Student: The target is a helix-turn-helix transcriptional regulator: MELEGFADWIESLMRLRQYDIDSPRGGGKSKLADDAGVHRAAVSRLLQRQSMPDLETMRRLAAVLGVPLRDMLIRSGRLSESDLPIAGGGRREEGEEPRRLTPEEAARRMGVPAELQETFVKVAKQFLPEAG

The starting antibody Fv, numbered sequentially along each chain, is: VH: EVQLVESGGGLVQPGGSLRLSCAASGFTFSSYWMNWVRQAPGKGLEWVGQIRTKADGATTHYAESVKGRFTISRDDSKNSLYLQMNSLKTEDTAVYYCARILVTFLSGKDYWGQGTTVTVSS VL: DIVMTQTPLSLSVTPGQPASISCKSSQSFSRSKSYYLINWVLQKPGQSPQRLIYEATNRDSGVPDRFSGSGSGTDFTLKISRVEAEDVGVYYCMQLLLPQTFGQGTKLEIK

This is the structural model for those sequences.
């Protein structure tokens, strides 16, 4: 996914959440950074199409903008939709043998890039039921 | 199978009130923004308003033509969406659809109910 | 409010021939070059609306590949490469920012 397409998508999410990025003094960039607890420079560089934010910034933006982190990672090009064994919420089609992978095993078998594996595991655990 | 079933339509005089309901099933209703869309006889589709999830503050948003007269609410425990219509005008005569219109999801479908008819006439 | 203007408002097509519907927005989705909150919706006779295209270019599952969406800026197009009898109905473009707005609709009929 190109940086321009990702930034376009983030701006659409911002508009949907009433972050004002269209008025000269709307303050939407600063408000988003404050709400997400990230550096204003990171948001500014993204919206100027200068650089992708790091993974922690993406996680924080996903939470505030109300999108699943998996969607954020797919839109940024850090993951492909075909690489996820839990597409559509991890549901299995009827008739398939049940296979329960740990998040760590899933990251390896899906070919998640090494720099993304820790984040993937952290996010994937949020989709799993508590141990019980 | 996803279903959205509107009810509560009928004939009402100008200035009157009416409450529409939409019963949802087949999906996790509390996780989705929900919309009302209407269609006057022989006319096109007109968005009426939207209610967002509890996680997003349950905010409501309205078309200018209904603002101040219509109120959208939801009851997640009953999987139900509501439209309270007050101070009705003849222009409000329409089929009213309950709709799940996805905006930010990478995948998934939109769903529309069959509609319920509201006629505002003296 | 963003006004969506469709042309033509009515279209009569011989089966097997192409159809093209234009949708223009009153405001640019400025700075956006590759991502647009634009849907195309079909209402078949006597039925509720159904989404065909989302994000300007993506077909919903089950939508035949003879349907394609394109466009950028203020100009969006739905194309049907070969019209079939089942394609009759009214086509709407819509934009999903608040307040959401629809085009006037384009009625497609078979000649």

Tutor: All structures and binding changes here are computed predictions, not measurements.

Student: Light-chain Ser32 rests against target Asp8, and light-chain Leu96 grazes target Leu16. What is your verdict on light-chain S32Y with L96W: a help, a hindrance, or neither?

Tutor: A large predicted hindrance. The antibody shifts, its Trp96 meeting target Val67 and its Tyr32 only brushing target Arg15. Light-chain Lys33 and Ser34 lose their backbone hydrogen bonds to target Asp8, perhaps because the added bulk displaces their loop.

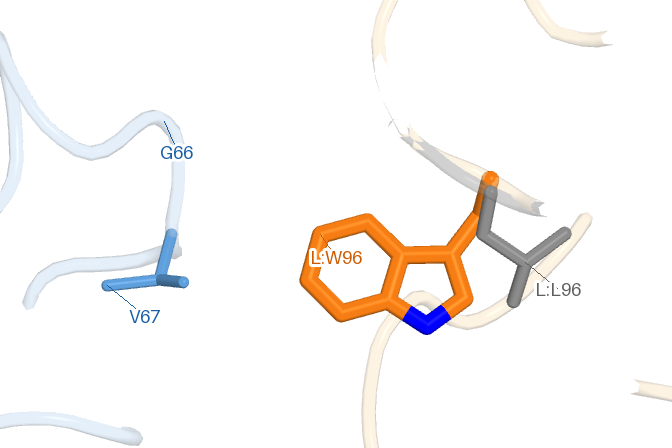
Light-chain L96W near target Gly66 and Val67, with the old binder laid onto the new pose, the old side chain gray, the new orange and the target blue. Throughout, dashed lines are the polar contacts of just the one model drawn; a bond that most other predictions lack is treated as absent in the text.

Student: Heavy-chain Arg52 hydrogen-bonds to the backbone of target Leu16, the residue light-chain Leu96 grazes. Heavy-chain R52S with light-chain L96D: keep or toss?

Tutor: Toss; predicted binding worsens greatly, and no reliable pose emerges. Serine is probably too short for that bond, and aspartate puts charge near a hydrophobic side chain, so either could be responsible.

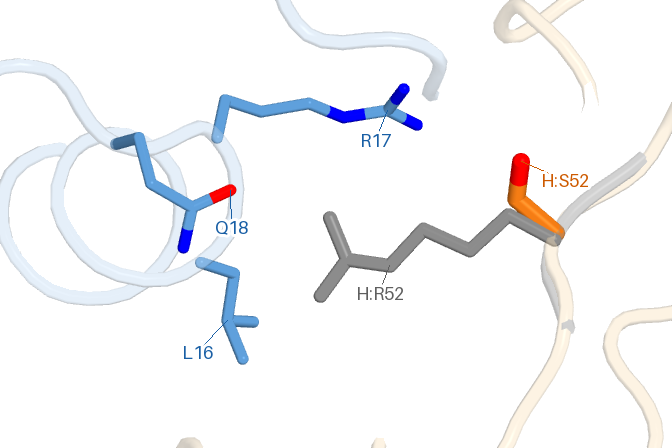
Heavy-chain R52S laid onto the baseline pose, near target Leu16, Arg17 and Gln18.

Student: Light-chain Arg31 forms a salt bridge with target Glu11, close to the target's like-charged Arg15 and Arg49. Light-chain Tyr35 lies against target Asp8, Trp9 and Ser12. Is light-chain R31G with Y35T affinity-enhancing, affinity-reducing, or neutral?

Tutor: About neutral in the prediction, so the baseline stays. The antibody sits differently, its Gly31 skimming target Ser12 and its Thr35 contacting target Ser12 and Leu13. The new arrangement may offset the lost contacts.

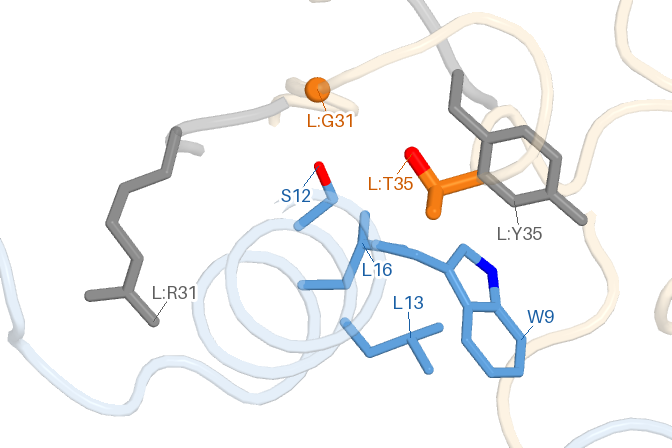
Light-chain R31G and Y35T near target Trp9, Ser12 and Leu13, with the old binder laid onto the new pose.

Student: Heavy-chain Leu106 nestles against target Asp71, Ile74 and Arg75, while light-chain Arg31 pairs with target Glu11. With heavy-chain L106P and light-chain R31K, would the antibody hold on more firmly?

Tutor: No, less firmly, as modelled. In a shifted pose, heavy-chain Pro106 hardly reaches target Arg75, and light-chain Lys31 has no stable partner. Proline likely covers less surface, and lysine may not reproduce arginine's bonding geometry.

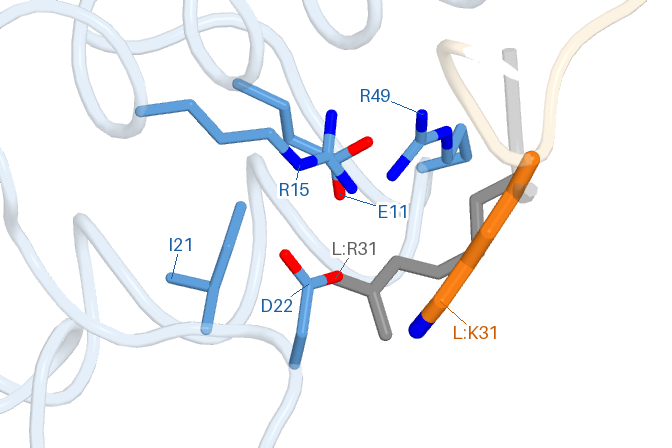
Light-chain R31K near target Glu11, Arg15 and Arg49.

Student: Light-chain Ser34 hydrogen-bonds to target Asp8 through backbone and side chain, and heavy-chain Leu106 covers the target's Ile74 patch. Does heavy-chain L106Y with light-chain S34K leave binding intact?

Tutor: Yes, and predicted binding improves, making this mutant the baseline. Heavy-chain Tyr106 keeps the patch and adds hydrogen bonds to target Glu81 and, through its backbone, target Asp71. Light-chain Lys34 retains the backbone bond to target Asp8 and reaches target Gly5. Its charge plausibly suits that acidic helix, though neither mutation can take sole credit.

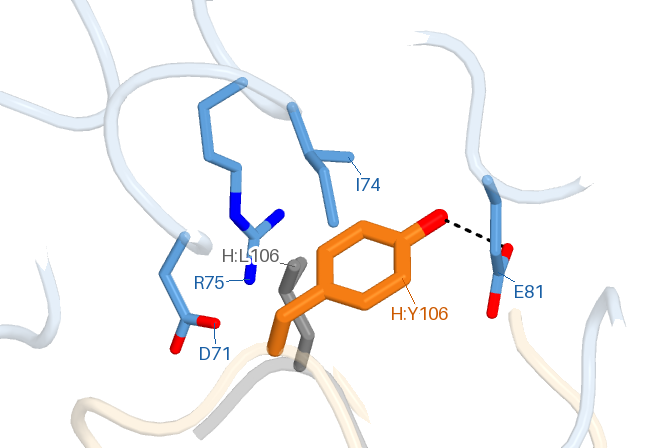
Heavy-chain L106Y near target Asp71, Ile74, Arg75 and Glu81.

Student: Light-chain Tyr35 lies across target Asp8, Trp9 and Ser12. How should light-chain Y35L rank against the baseline?

Tutor: Far below it in predicted binding, with no dependable pose. This mutation comes alone, suggesting that this docking arrangement relies on tyrosine's ring or hydroxyl. The earlier threonine mutant sits in a different arrangement.

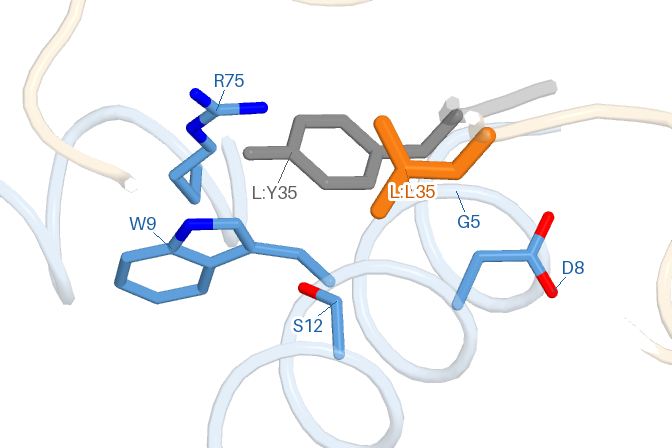
Light-chain Y35L near target Asp8, Trp9 and Ser12.

Student: Heavy-chain Thr104 touches target Leu13, and light-chain Lys34 contacts target Gly5 and Asp8. Is heavy-chain T104I with light-chain K34D a help, a hindrance, or neither?

Tutor: A severe hindrance to modelled binding. Heavy-chain Ile104 touches target Leu13 and Leu16, but the antibody moves. Light-chain Asp34 has no lasting contact, and light-chain Tyr35 leaves target Asp8 and Ser12. Repulsion between the new aspartate and the acidic helix may contribute.

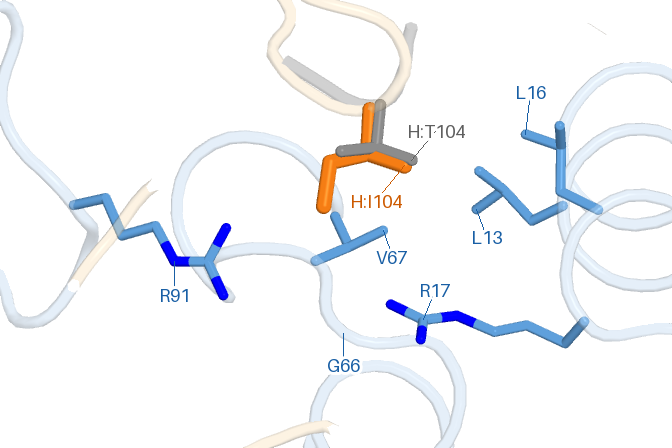
Heavy-chain T104I near target Leu13, Leu16 and Val67.

Student: Heavy-chain Tyr106 bonds to target Asp71 and Glu81, and light-chain Leu37 meets target Ser12 and Leu16. Heavy-chain Y106F with light-chain L37V: keep or toss?

Tutor: Toss; binding is expected to worsen. The pose shifts, heavy-chain Phe106 finds no consistent partner, and light-chain Val37 keeps only target Leu16. Light-chain Lys33 and Lys34 lose their backbone bonds to target Asp8. The missing hydroxyl, the shorter valine, or both could unsettle the fit.

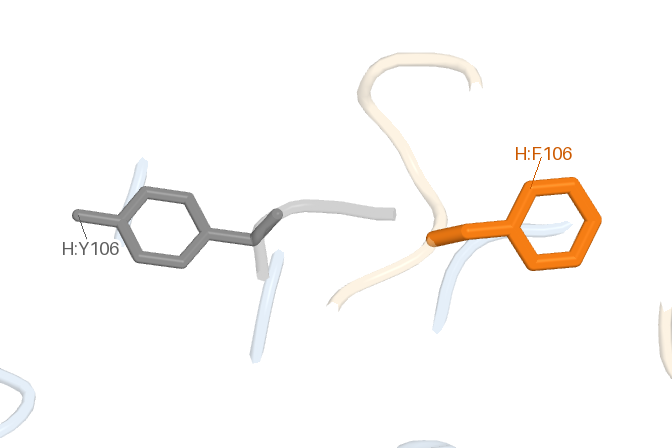
Heavy-chain Y106F, with the old binder laid onto the new pose and no target residue near enough to draw.

Student: Light-chain Leu98 only brushes target Gln18. Would you classify light-chain L98T as affinity-enhancing, affinity-reducing, or neutral?

Tutor: Affinity-enhancing, by prediction, and it joins the baseline. Light-chain Thr98 just grazes target Leu16, while heavy-chain Trp33 gains contact with target Arg17. The threonine's own contacts don't explain the gain, which may be indirect.

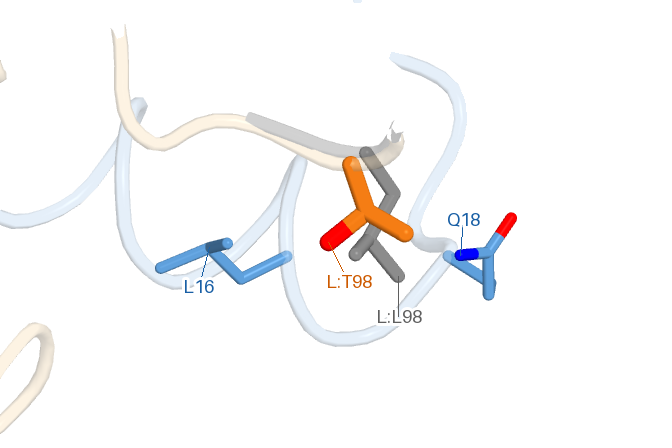
Light-chain L98T near target Leu16 and Gln18.

Student: Heavy-chain Thr104 rests on target Leu13, and light-chain Lys34 now contacts target Glu4, Gly5 and Asp8. Would heavy-chain T104M with light-chain K34R hold the target more firmly?

Tutor: No, the predicted hold is far weaker, and the antibody cannot be placed with confidence. Charge is preserved, so the size or shape of either new side chain is the likelier problem.

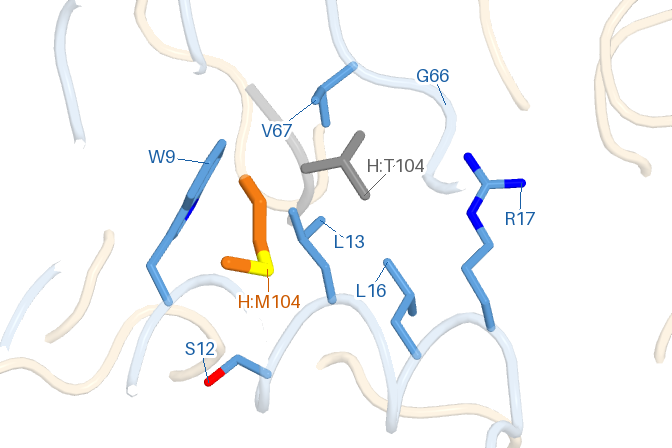
Heavy-chain T104M near target Trp9, Leu13 and Leu16.

Student: Heavy-chain Thr104 has that same contact, and light-chain Tyr35 covers target Asp8, Trp9 and Ser12, with a backbone bond to that aspartate. Does heavy-chain T104S with light-chain Y35K leave binding intact?

Tutor: No, it badly impairs predicted binding, leaving no trustworthy pose. Losing the tyrosine may be enough, judging from light-chain Y35L, so the cost of removing threonine's methyl group is unclear.

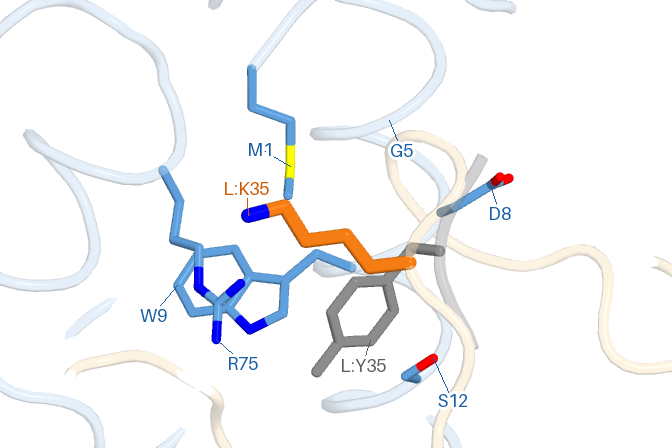
Light-chain Y35K laid onto the baseline pose, near target Asp8, Trp9 and Ser12.

Student: Light-chain Ser32 now touches target Glu4 and hydrogen-bonds to target Arg49 and, through its backbone, target Asp8. Where does light-chain S32H rank?

Tutor: Far below the baseline in computed binding, without a settled pose. Serine probably fits a tight polar space where a ring cannot, which agrees with the earlier mutant carrying tyrosine here.

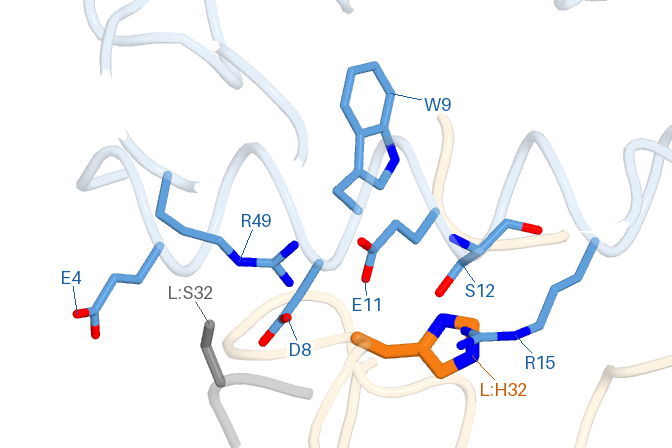
Light-chain S32H laid onto the baseline pose, near target Glu4, Asp8 and Arg49.

Student: Light-chain Arg31 pairs with target Glu11, and light-chain Lys34 lies along target Glu4, Gly5 and Asp8. What is your verdict on light-chain R31K with K34S: help, hindrance, or neither?

Tutor: A major predicted hindrance. The antibody shifts, its Lys31 losing the salt bridge and its Ser34 only skimming target Gly5 and Asp8. Light-chain Ser32 also loses its bond to target Arg49. The loop's contacts seem to depend on one another.

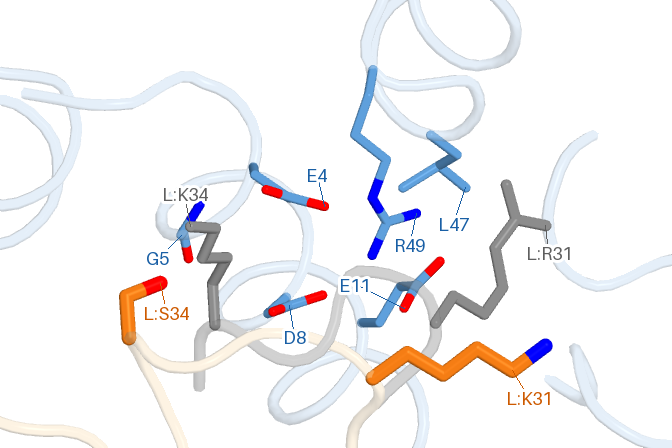
Light-chain R31K and K34S near target Glu4, Gly5, Asp8 and Glu11.

Student: Light-chain Leu96 makes only glancing contact with target Leu16. Light-chain L96F: keep or toss?

Tutor: Toss; modelled binding falls sharply, with no credible pose. So faint a contact doesn't explain that. Since the mutants with tryptophan or aspartate here also fare badly, leucine may support the shape of the antibody's own loops.

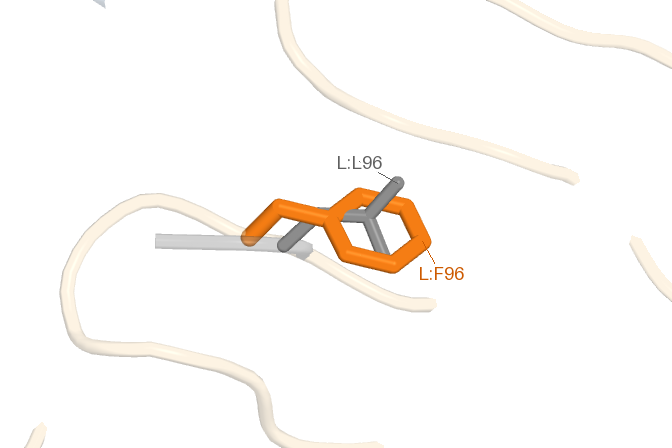
Light-chain L96F laid onto the baseline pose, with no target residue near enough to draw.

Student: Heavy-chain Phe105 leans on target Pro68, and heavy-chain Tyr106 on target Asp71, Ile74 and Arg75, with a backbone bond to that aspartate. Is heavy-chain F105W with Y106L affinity-enhancing, affinity-reducing, or neutral?

Tutor: Affinity-enhancing in the prediction, so this becomes the baseline. Heavy-chain Trp105 lies against target Arg91, and the restored heavy-chain Leu106 covers its old patch plus target Gly90. Heavy-chain Phe27 and Thr28 now reach target Glu94, and heavy-chain Thr104 gains a backbone bond to target Arg75. Tryptophan's broad ring suits arginine's positive charge and may help recruit this target loop, though its effect isn't isolated.

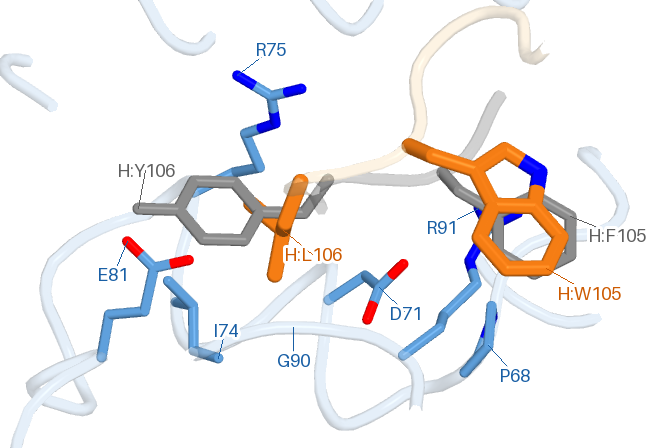
Heavy-chain F105W and Y106L near target Pro68, Ile74, Arg75, Gly90 and Arg91.

Student: Heavy-chain Thr28 hydrogen-bonds to target Glu94. With heavy-chain T28H, would the antibody hold on more firmly?

Tutor: No, less firmly, as predicted. Heavy-chain His28 makes no persistent contact, and heavy-chain Tyr111 loses its hydrogen bond to target Glu93. Threonine's hydroxyl probably helps hold this acidic stretch in place.

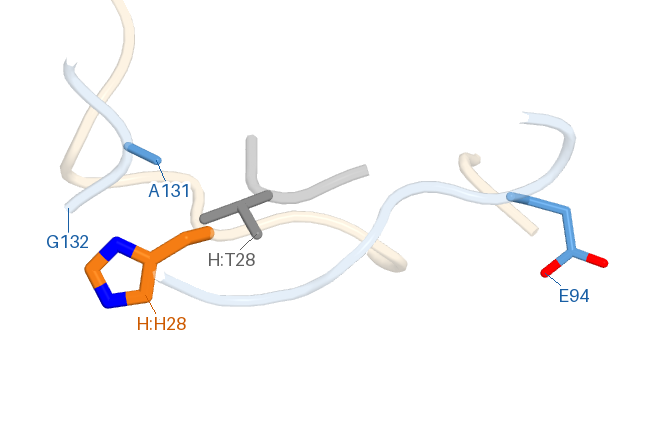
Heavy-chain T28H near target Glu94, Ala131 and Gly132.

Student: Heavy-chain Leu106 covers target Asp71, Ile74, Arg75 and Gly90, while heavy-chain Ser107 skims target Gly89 through Arg91. Does heavy-chain L106P with S107T leave binding intact?

Tutor: No, it greatly impairs predicted binding. Heavy-chain Pro106 scarcely meets target Arg75, heavy-chain Thr107 has no stable partner, and heavy-chain Phe27 and Thr28 let go of target Glu94. Proline may distort the antibody's loop, although both proline mutants carry a second mutation.

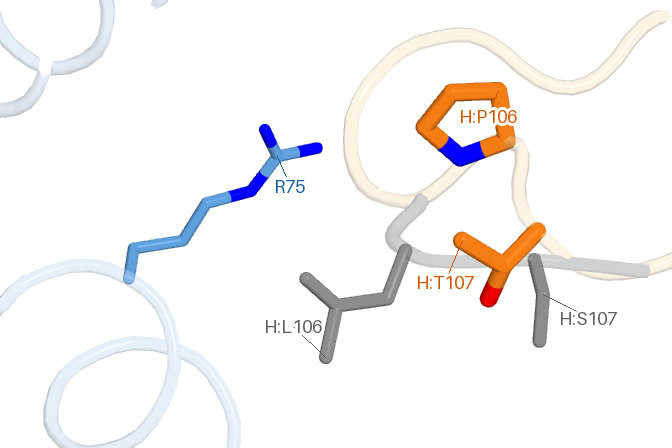
Heavy-chain L106P and S107T near target Arg75, with the old binder laid onto the new pose.

Student: Which design is best overall?

Tutor: The one carrying light-chain S34K and L98T and heavy-chain F105W, with heavy-chain position 106 back at leucine. Its predicted binding is far better than the starting design's, and its interface is modelled with confidence. Its sequence is: VH: EVQLVESGGGLVQPGGSLRLSCAASGFTFSSYWMNWVRQAPGKGLEWVGQIRTKADGATTHYAESVKGRFTISRDDSKNSLYLQMNSLKTEDTAVYYCARILVTWLSGKDYWGQGTTVTVSS VL: DIVMTQTPLSLSVTPGQPASISCKSSQSFSRSKKYYLINWVLQKPGQSPQRLIYEATNRDSGVPDRFSGSGSGTDFTLKISRVEAEDVGVYYCMQLLTPQTFGQGTKLEIK

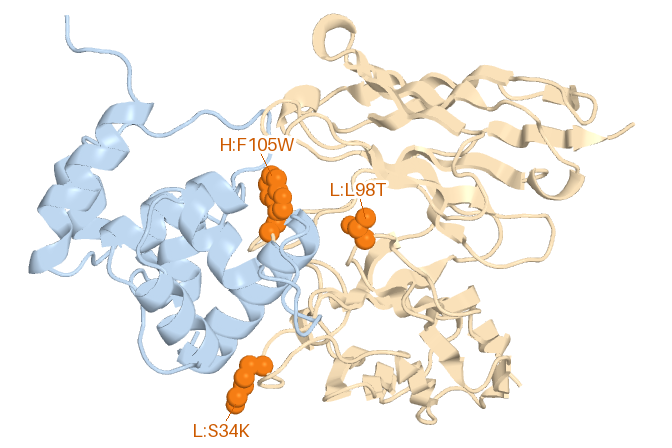
The whole final complex, with the target pale blue, the antibody pale orange and the side chains that differ from the start as orange spheres.

Student: What does this target want from a binder?

Tutor: The predictions favor a light-chain loop fitted closely to the target's acidic first helix, with backbone hydrogen bonds to target Asp8. In this pose, that means light-chain Arg31 for target Glu11, a small polar light-chain Ser32, light-chain Lys34 beside target Glu4, and aromatic light-chain Tyr35 against target Trp9. Further along, hydrophobic heavy-chain Val103 and light-chain Leu97 cover target Leu16, and acidic heavy-chain Asp56 and light-chain Glu55 pair with target Arg17 and Arg75 respectively, though no mutant tests these.

On the heavy chain, they favor Thr104 against target Leu13, leucine or tyrosine at 106 over target Ile74, Trp105 against target Arg91, and Thr28 bonding to target Glu94. At the interface's edge, they prefer light-chain Leu96 and Thr98.

They disfavor rings at light-chain positions 32 and 96, leucine at light-chain 35, and histidine at heavy-chain 28. On the weaker evidence of paired mutations, they also disfavor proline at heavy-chain 106, acid at light-chain 34, and even swapping arginine and lysine at light-chain 31 or 34.